A phenylalanine on a helix of cytidine deaminase from the Terrabacteria group is the landmark of this site, with a neighbouring strand completing the surface. The binder is a 115-residue nanobody. All structures here are computed, and each verdict comes from a prediction, with no affinity measured.

Target: MILSSEKHEFLIQAAKVAAESAYAPYSNYFVGAAILTESGEIFTGCNIENRVLGGSICAERTAIVKAVSEGHRKFQAIAVHCKNNEGWPCGVCRQFIAEFGLETQIIVESDNKKLVVKKISELLPEKPVGVTT

Starting nanobody: EVQLVESGGGLVQAGESLRLSCAASGSISNIQMAGWYRQPPGKQREGVAAILRNGRTGYAESVKGRFAISKANAKNTVYLQMNSLRPEDTAVYYCKVWWGNDLYWGQGTQVTVSS

Folding the sequences together gives this model.
């Protein structure tokens, strides 16, 4: 067994720090995310709500957009923290994560303060309908 | 390979301050993040504070407003300023650093706060 569980724990701490920047006046759900690239870099993001709800951006997408804008296309894991809730990604964020690989680990703190780690493929019920290549 | 050495611990009275230092054997200018953890007597290790590469910080609720994490890249050192100490803050304090692809722990420094 490698020491990767300590990396998961530290990545969740990064997500918690990121959540402090969240802009969530409408839901009061403050979410942070930290994504670990294949090369070992960490990018963080927080949710940014908009009065027009479809204009809101989740923490996971914020982190991914930053990493992709820096040229990253492959990721090892993404940690998601929501204050007072489990931080499982919503359906849009799951598809966004899955676009860059089905093996990406999702790290969430459960209600019992334990880390739960799943691959994004385990959070998708079926292959998405849409453009395939 | 990186070694981390914590210092600055000791015995103090409630209400006093301490500053912990975590000296790294190599450059910390390009770390991913650093943090402080503590292990109270007979309890599991718990996170206290973290600082990210971009300088943003976060704290456990029990220490928010009293503790401040910082780093000085020129000194290759991570700090924890602990103000308004309470007996509940008594613990061995550990520094942890994510450097490249590896995690490093210090050996710990004892902080004891008497009432």
């Amino acid at each position: 067994m490698i020491l990767s569980s300590e990396k998961h724990e530290f990545l969740i701490q990064a997500a918690k720090v990121a959540a402090e920047s969240a802009y969530a006046p409408y839901s009061n759900y403050f979410v942070g995310a930290a994504i670990l690239t294949e090369s070992g870099e960490i990018f963080t993001g927080c949710n940014i709500e908009n009065r027009v709800l479809g204009g809101s951006i989740c923490a996971e997408r914020t982190a991914i957009v930053k990493a992709v804008s820096e040229g990253h296309r492959k990721f090892q894991a993404i940690a998601v923290h929501c204050k007072n809730n489990e931080g499982w990604p919503c359906g849009v964020c799951r598809q966004f994560i899955a676009e860059f690989g089905l093996e990406t680990q999702i790290i969430v703190e459960s209600d019992n303060k334990k880390l739960v780690v799943k691959k994004i493929s385990e959070l998708l019920p079926e292959k998405p309908v849409g453009v395939t290549t | 390979e990186v070694q981390l050495v914590e210092s600055g611990g000791g015995l103090v009275q409630a209400g006093e301050s301490l500053r912990l230092s975590c000296a790294a054997s190599g450059s910390i200018s390009n770390i991913q993040m650093a943090g402080w953890y503590r292990q109270p007597p007979g309890k599991q290790r718990e996170g206290v504070a973290a600082i990210l590469r971009n300088g943003r910080t976060g704290y456990a609720e029990s220490v928010k407003g009293r503790f401040a994490i910082s780093k000085a890249n020129a000194k290759n050192t991570v700090y924890l300023q602990m103000n308004s100490l309470r007996p509940e803050d008594t613990a061995v304090y550990y520094c942890k650093v994510w450097w490249g692809n590896d995690l490093y722990w210090g050996q710990g420094t004892q902080v004891t706060v008497s009432s």

Numbering runs sequentially along each chain, without an antibody scheme. Every substitution is made in the nanobody, and each variant is compared with the parent sequence, the best design so far.

## Variant 1: position 56

Arg56 in CDR2 hydrogen-bonds to target Ser21. What does p.Arg56His do?

Prediction: Affinity is essentially unchanged, and the parent sequence stays. Histidine only grazes target Val17 and Ser21, suggesting that arginine's hydrogen bond contributes little.

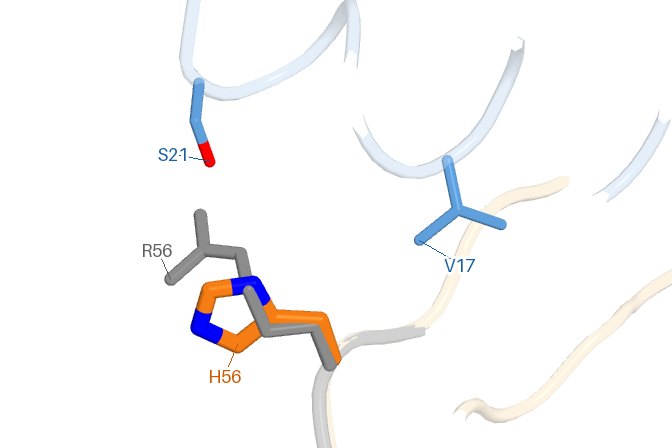
p.Arg56His near target Val17 and Ser21, with the old side chain gray, the new one orange and target residues blue. Throughout, dashed lines are the polar contacts of just the one model drawn; a bond that most other predictions lack is treated as absent in the text.

## Variant 2: position 103

Leu103 in CDR3 rests against target Glu6, Lys7 and Phe10. How does p.Leu103Arg fare?

Prediction: Affinity falls sharply, so leucine stays. Arginine finds no stable contact, and binder Asn101 loses its backbone hydrogen bond to target Lys7. A positive charge probably sits poorly beside that lysine and replaces useful nonpolar packing.

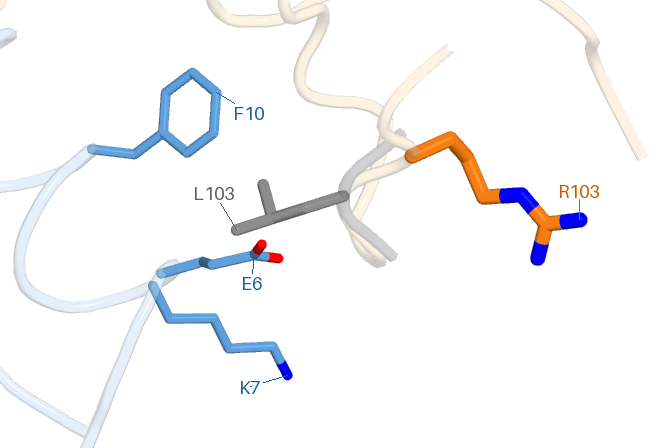
p.Leu103Arg with target Glu6, Lys7 and Phe10.

## Variant 3: position 54

Asn54 in CDR2 just brushes target Thr44. Does p.Asn54Ser matter?

Prediction: Affinity holds level, and asparagine is retained. Serine makes no lasting contact, but there was apparently little to lose.

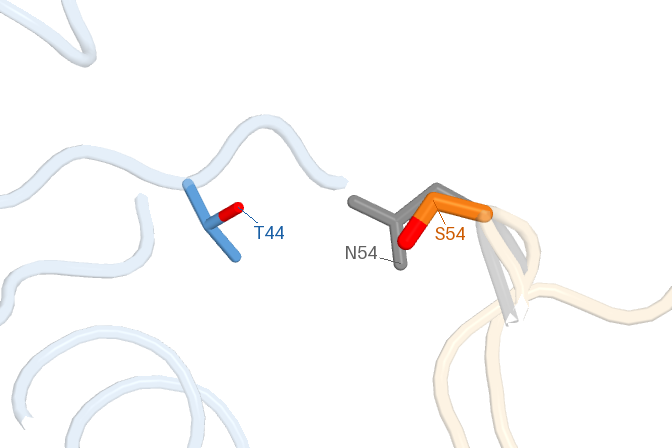
p.Asn54Ser beside target Thr44.

## Variant 4: positions 33 and 50

Met33 in CDR1 lies against target Phe10, Gln13 and Ala14, while Ala50 in CDR2 skims target Val17. What follows from combining p.Met33Ala and p.Ala50Lys?

Prediction: Affinity falls steeply, and neither substitution is kept. The complex cannot be modelled with confidence. Lost methionine packing or a buried lysine charge could be responsible, but the pair cannot be separated.

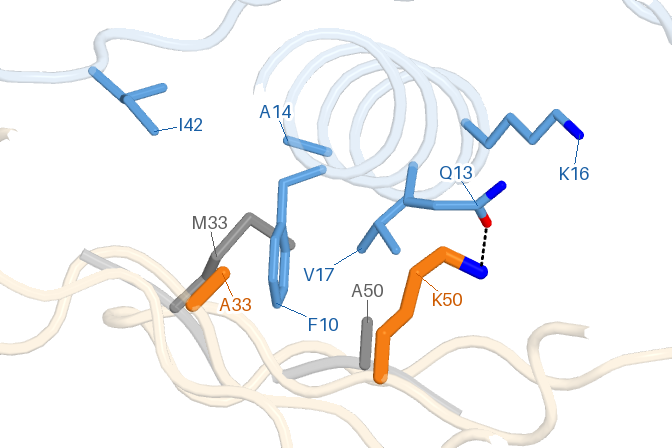
p.Met33Ala and p.Ala50Lys with target Phe10, Gln13, Ala14 and Val17.

## Variant 5: position 52

Leu52 in CDR2 packs against target Ala14 and Val17. What happens with p.Leu52Phe?

Prediction: There is a large fall in affinity, so leucine remains. No reliable binding arrangement emerges. The rigid ring may be too bulky for a spot so close to the helix.

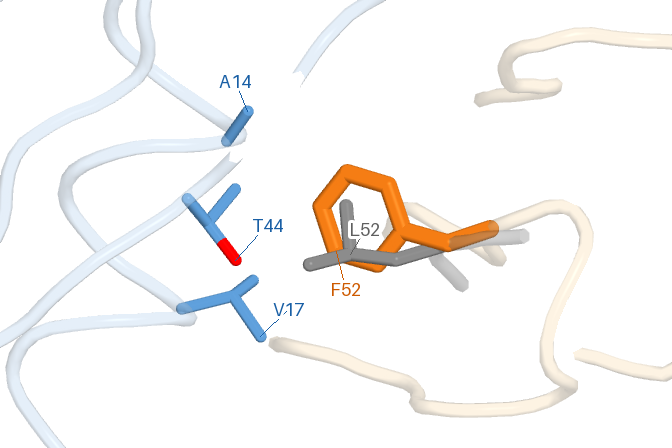
p.Leu52Phe with target Ala14, Val17 and Thr44.

## Variant 6: position 100

Gly100 in CDR3 has only glancing contact with target Gly40. What is the effect of p.Gly100Pro?

Prediction: Affinity rises, and this variant becomes the parent sequence. Proline settles against Gly40. Binder Met33 shifts from target Gln13 to Ile42, binder Arg53 hydrogen-bonds to the Ile42 backbone, and binder Gln32 packs against target Glu41. Hydrogen bonds from Gln32 to Gly40 and from binder Asn101 to target Lys7 are lost. Proline may stiffen the loop in a shape that suits the target strand.

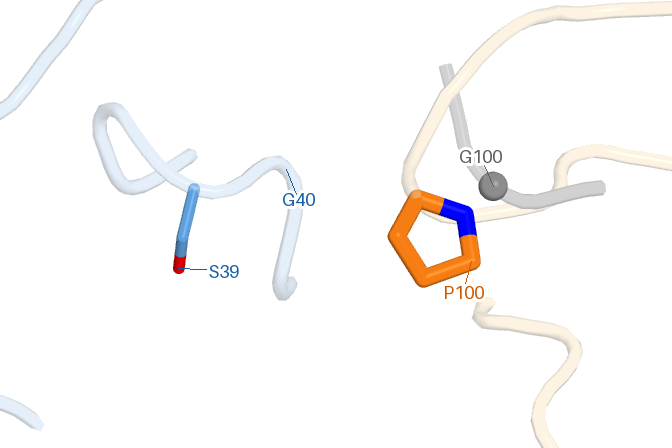
p.Gly100Pro beside target Ser39 and Gly40.

## Variant 7: position 98

Trp98 in CDR3 contacts target Lys7, Phe10, Leu11, Leu36 and Ile42. Where does p.Trp98Asp lead?

Prediction: Affinity falls a long way, and tryptophan stays. Aspartate still touches Phe10 and forms a salt bridge with Lys7, while binder Asp102 loses its own bridge to that lysine. Contact with Leu11, Leu36 and Ile42 disappears. A small charged group probably cannot replace a broad ring in this hydrophobic pocket.

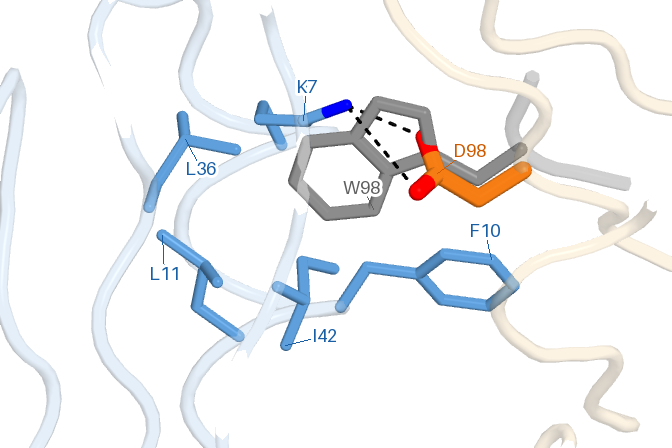
p.Trp98Asp among target Lys7, Phe10, Leu11, Leu36 and Ile42.

## Variant 8: position 58

Gly58 in CDR2 lightly touches target Val17. How does the design respond to p.Gly58Val?

Prediction: A steep fall in affinity leaves the parent sequence in place. The nanobody's placement becomes uncertain, so contacts offer no explanation. Valine may crowd the helix or strain the backbone.

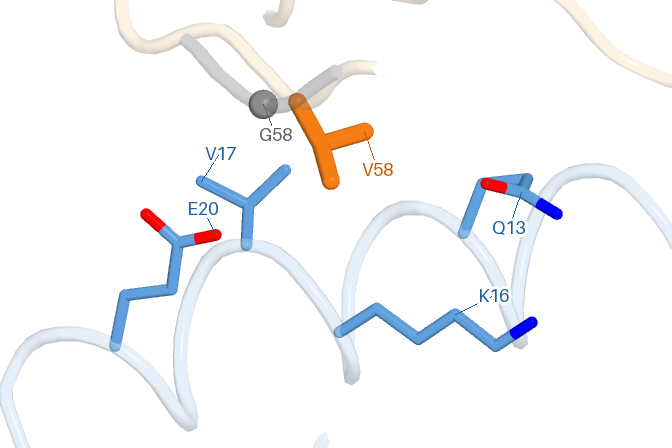
p.Gly58Val near target Gln13, Lys16, Val17 and Glu20.

## Variant 9: position 35

Gly35 in CDR1 is only just in reach of target Phe10. What comes of p.Gly35His?

Prediction: Affinity falls heavily, and glycine is kept. Histidine packs against target Phe10 and Gln13, but binder Met33 and Arg53 lose target Ile42, and binder Lys96 loses a hydrogen bond to the target Glu6 backbone. The added ring may wedge the surfaces apart.

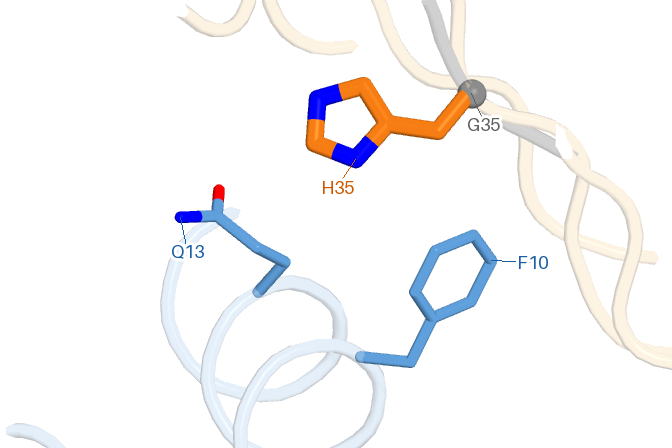
p.Gly35His with target Phe10 and Gln13.

## Variant 10: position 50

Ala50 makes scant contact with target Val17. What does p.Ala50Trp bring?

Prediction: Affinity rises, giving a new parent sequence. Tryptophan lies against target Phe10 and Gln13, while target Glu9 gains a hydrogen bond from binder Tyr37 and a salt bridge with binder Lys96. The large ring likely fills space that alanine leaves empty.

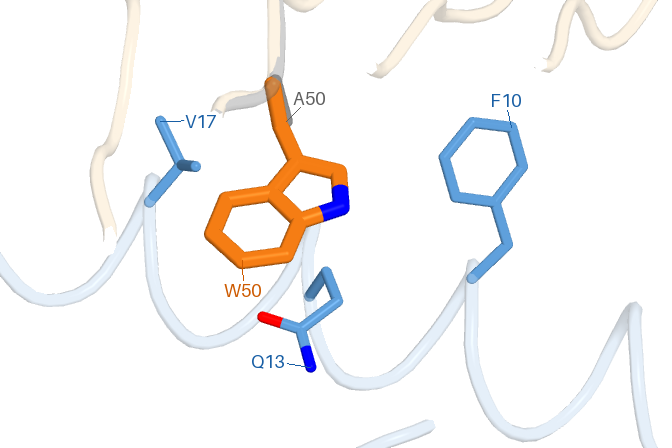
p.Ala50Trp with target Phe10, Gln13 and Val17.

## Variant 11: positions 32 and 50

Gln32 in CDR1 packs against target Glu41 and Ile42 and hydrogen-bonds to the Ile42 backbone. Trp50 covers target Phe10 and Gln13. How do p.Gln32Trp and p.Trp50Asn fare together?

Prediction: Affinity falls markedly, and both are discarded. The nanobody shifts on the target. Trp32 reaches target Phe10, Leu36 and Ile42 and bonds to the Gly40 backbone, while Asn50 hydrogen-bonds to Gln13. Binder Glu61 pairs with target Lys83, but binder Lys64 also approaches that like charge. Either substitution could have upset the fit.

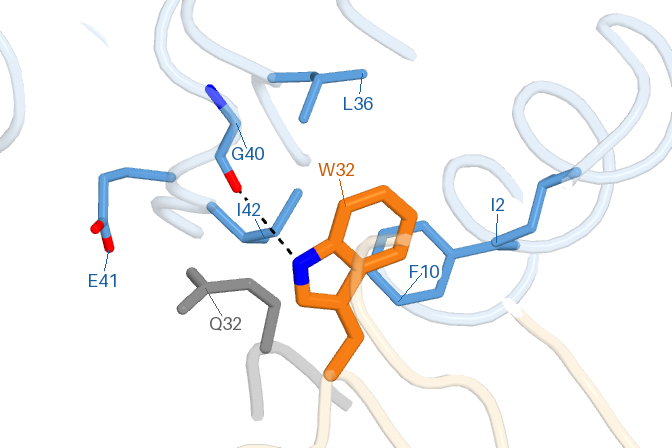
p.Gln32Trp with target Phe10, Leu36, Gly40, Glu41 and Ile42.

## Variant 12: position 57

Thr57 in CDR2 grazes target Val17. Does p.Thr57Leu make a difference?

Prediction: Affinity hardly moves, so threonine stays. Leucine makes the same marginal contact, suggesting that this side chain contributes little.

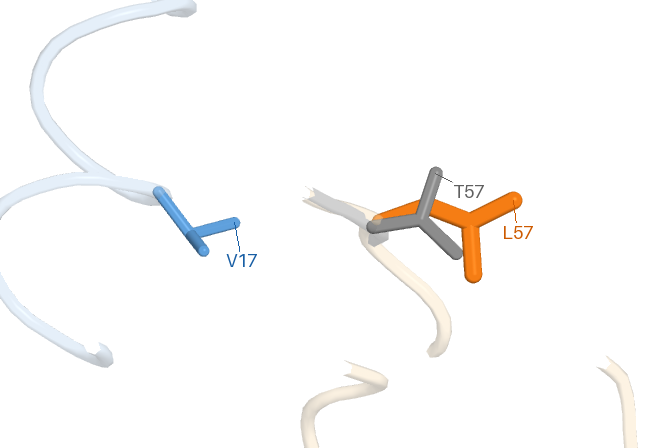
p.Thr57Leu near target Val17.

## Variant 13: position 100

Pro100 sits against target Gly40. What does p.Pro100Val change?

Prediction: Affinity falls, and proline is retained. Valine only brushes Gly40. Binder Asn101 regains its bond to target Lys7, but binder Met33 and Arg53 lose target Ile42. This resembles the glycine version, suggesting that proline's backbone constraint matters more than nonpolar bulk.

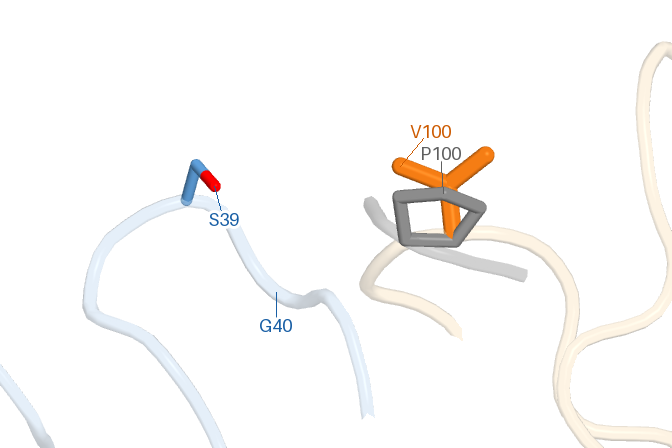
p.Pro100Val beside target Ser39 and Gly40.

## Variant 14: positions 50 and 103

Trp50 contacts target Phe10 and Gln13, and Leu103 contacts target Lys7 and Phe10. What results from p.Trp50Tyr with p.Leu103Trp?

Prediction: Affinity falls, leaving the parent sequence unchanged. Tyr50 packs against and hydrogen-bonds to Gln13, while Trp103 lies against target Glu6 and Lys7. Neither reaches Phe10, and binder Met33 loses target Ile42. Poorer hydrophobic packing is a plausible cause, though neither substitution can be singled out.

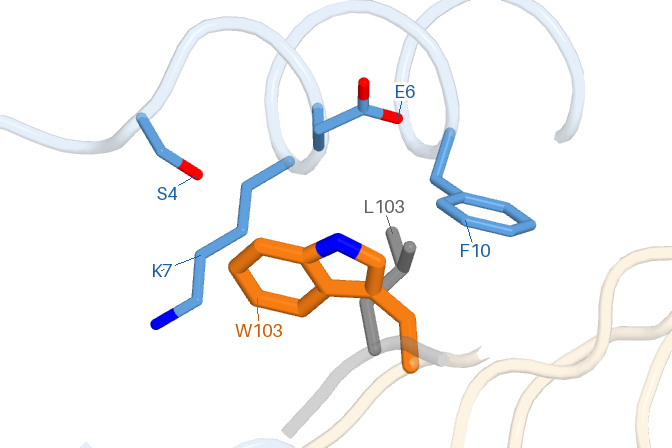
p.Leu103Trp with target Ser4, Glu6, Lys7 and Phe10.

## Variant 15: positions 33 and 56

Met33 packs against target Phe10, Ala14 and Ile42, and Arg56 hydrogen-bonds to target Ser21. What do p.Met33Leu and p.Arg56Gln do together?

Prediction: Affinity rises, and both are carried forward. Leu33 keeps methionine's partners. Gln56 preserves the Ser21 bond, packs against target Val17 and hydrogen-bonds to its backbone. Binder Leu52 gains target Ala18, and binder Arg53 gains target Phe43 and a salt bridge with Glu70. Meanwhile, binder Trp50 leaves Phe10 and binder Tyr37 leaves target Glu9. CDR2 may seat more closely, but the credit belongs to the pair.

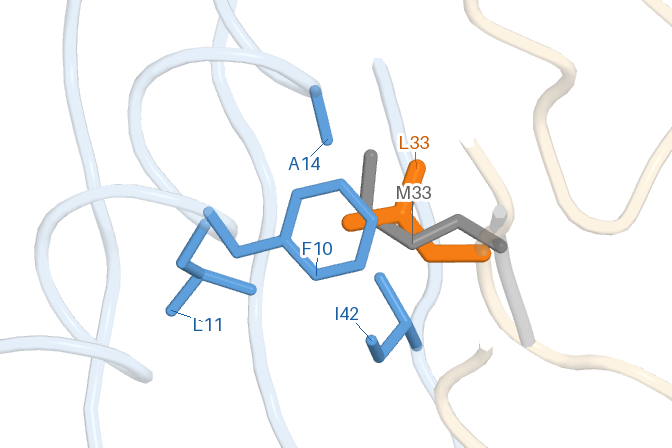
p.Met33Leu with target Phe10, Leu11, Ala14 and Ile42.

## What the target wants

The best design combines p.Met33Leu, p.Ala50Trp, p.Arg56Gln and p.Gly100Pro. Its predicted affinity is far above that of the starting nanobody, and its interface is modelled with confidence.

Final nanobody: EVQLVESGGGLVQAGESLRLSCAASGSISNIQLAGWYRQPPGKQREGVAWILRNGQTGYAESVKGRFAISKANAKNTVYLQMNSLRPEDTAVYYCKVWWPNDLYWGQGTQVTVSS

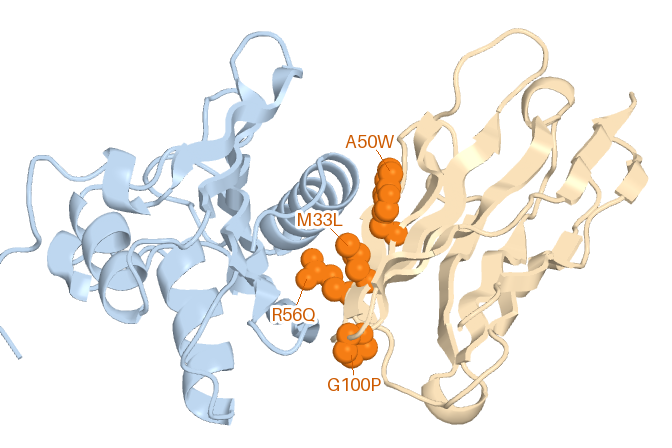
The whole final complex, with the target pale blue, the binder pale orange and side chains that differ from the start as orange spheres.

The predictions favor hydrophobic cover around target Phe10 and Ile42, supplied by binder Trp98, Leu33 and Leu103. They also favor tryptophan at binder position 50 against target Gln13, leucine at 52 against target Ala14 and Val17, and proline at 100 beside target Gly40.

Polar contacts surround this core in the model. Binder Gln32 bonds to the target Ile42 backbone, binder Gln56 to target Val17 and Ser21, and binder Trp105 to target Glu6. Binder Arg53 pairs with target Glu41 and Glu70, and binder Asp102 with target Lys7. Binder positions 54 and 57 tolerate the substitutions tried.

The predictions disfavor aspartate at binder position 98, arginine at 103, an aromatic ring at 52, and added bulk in place of the glycines at 35 and 58.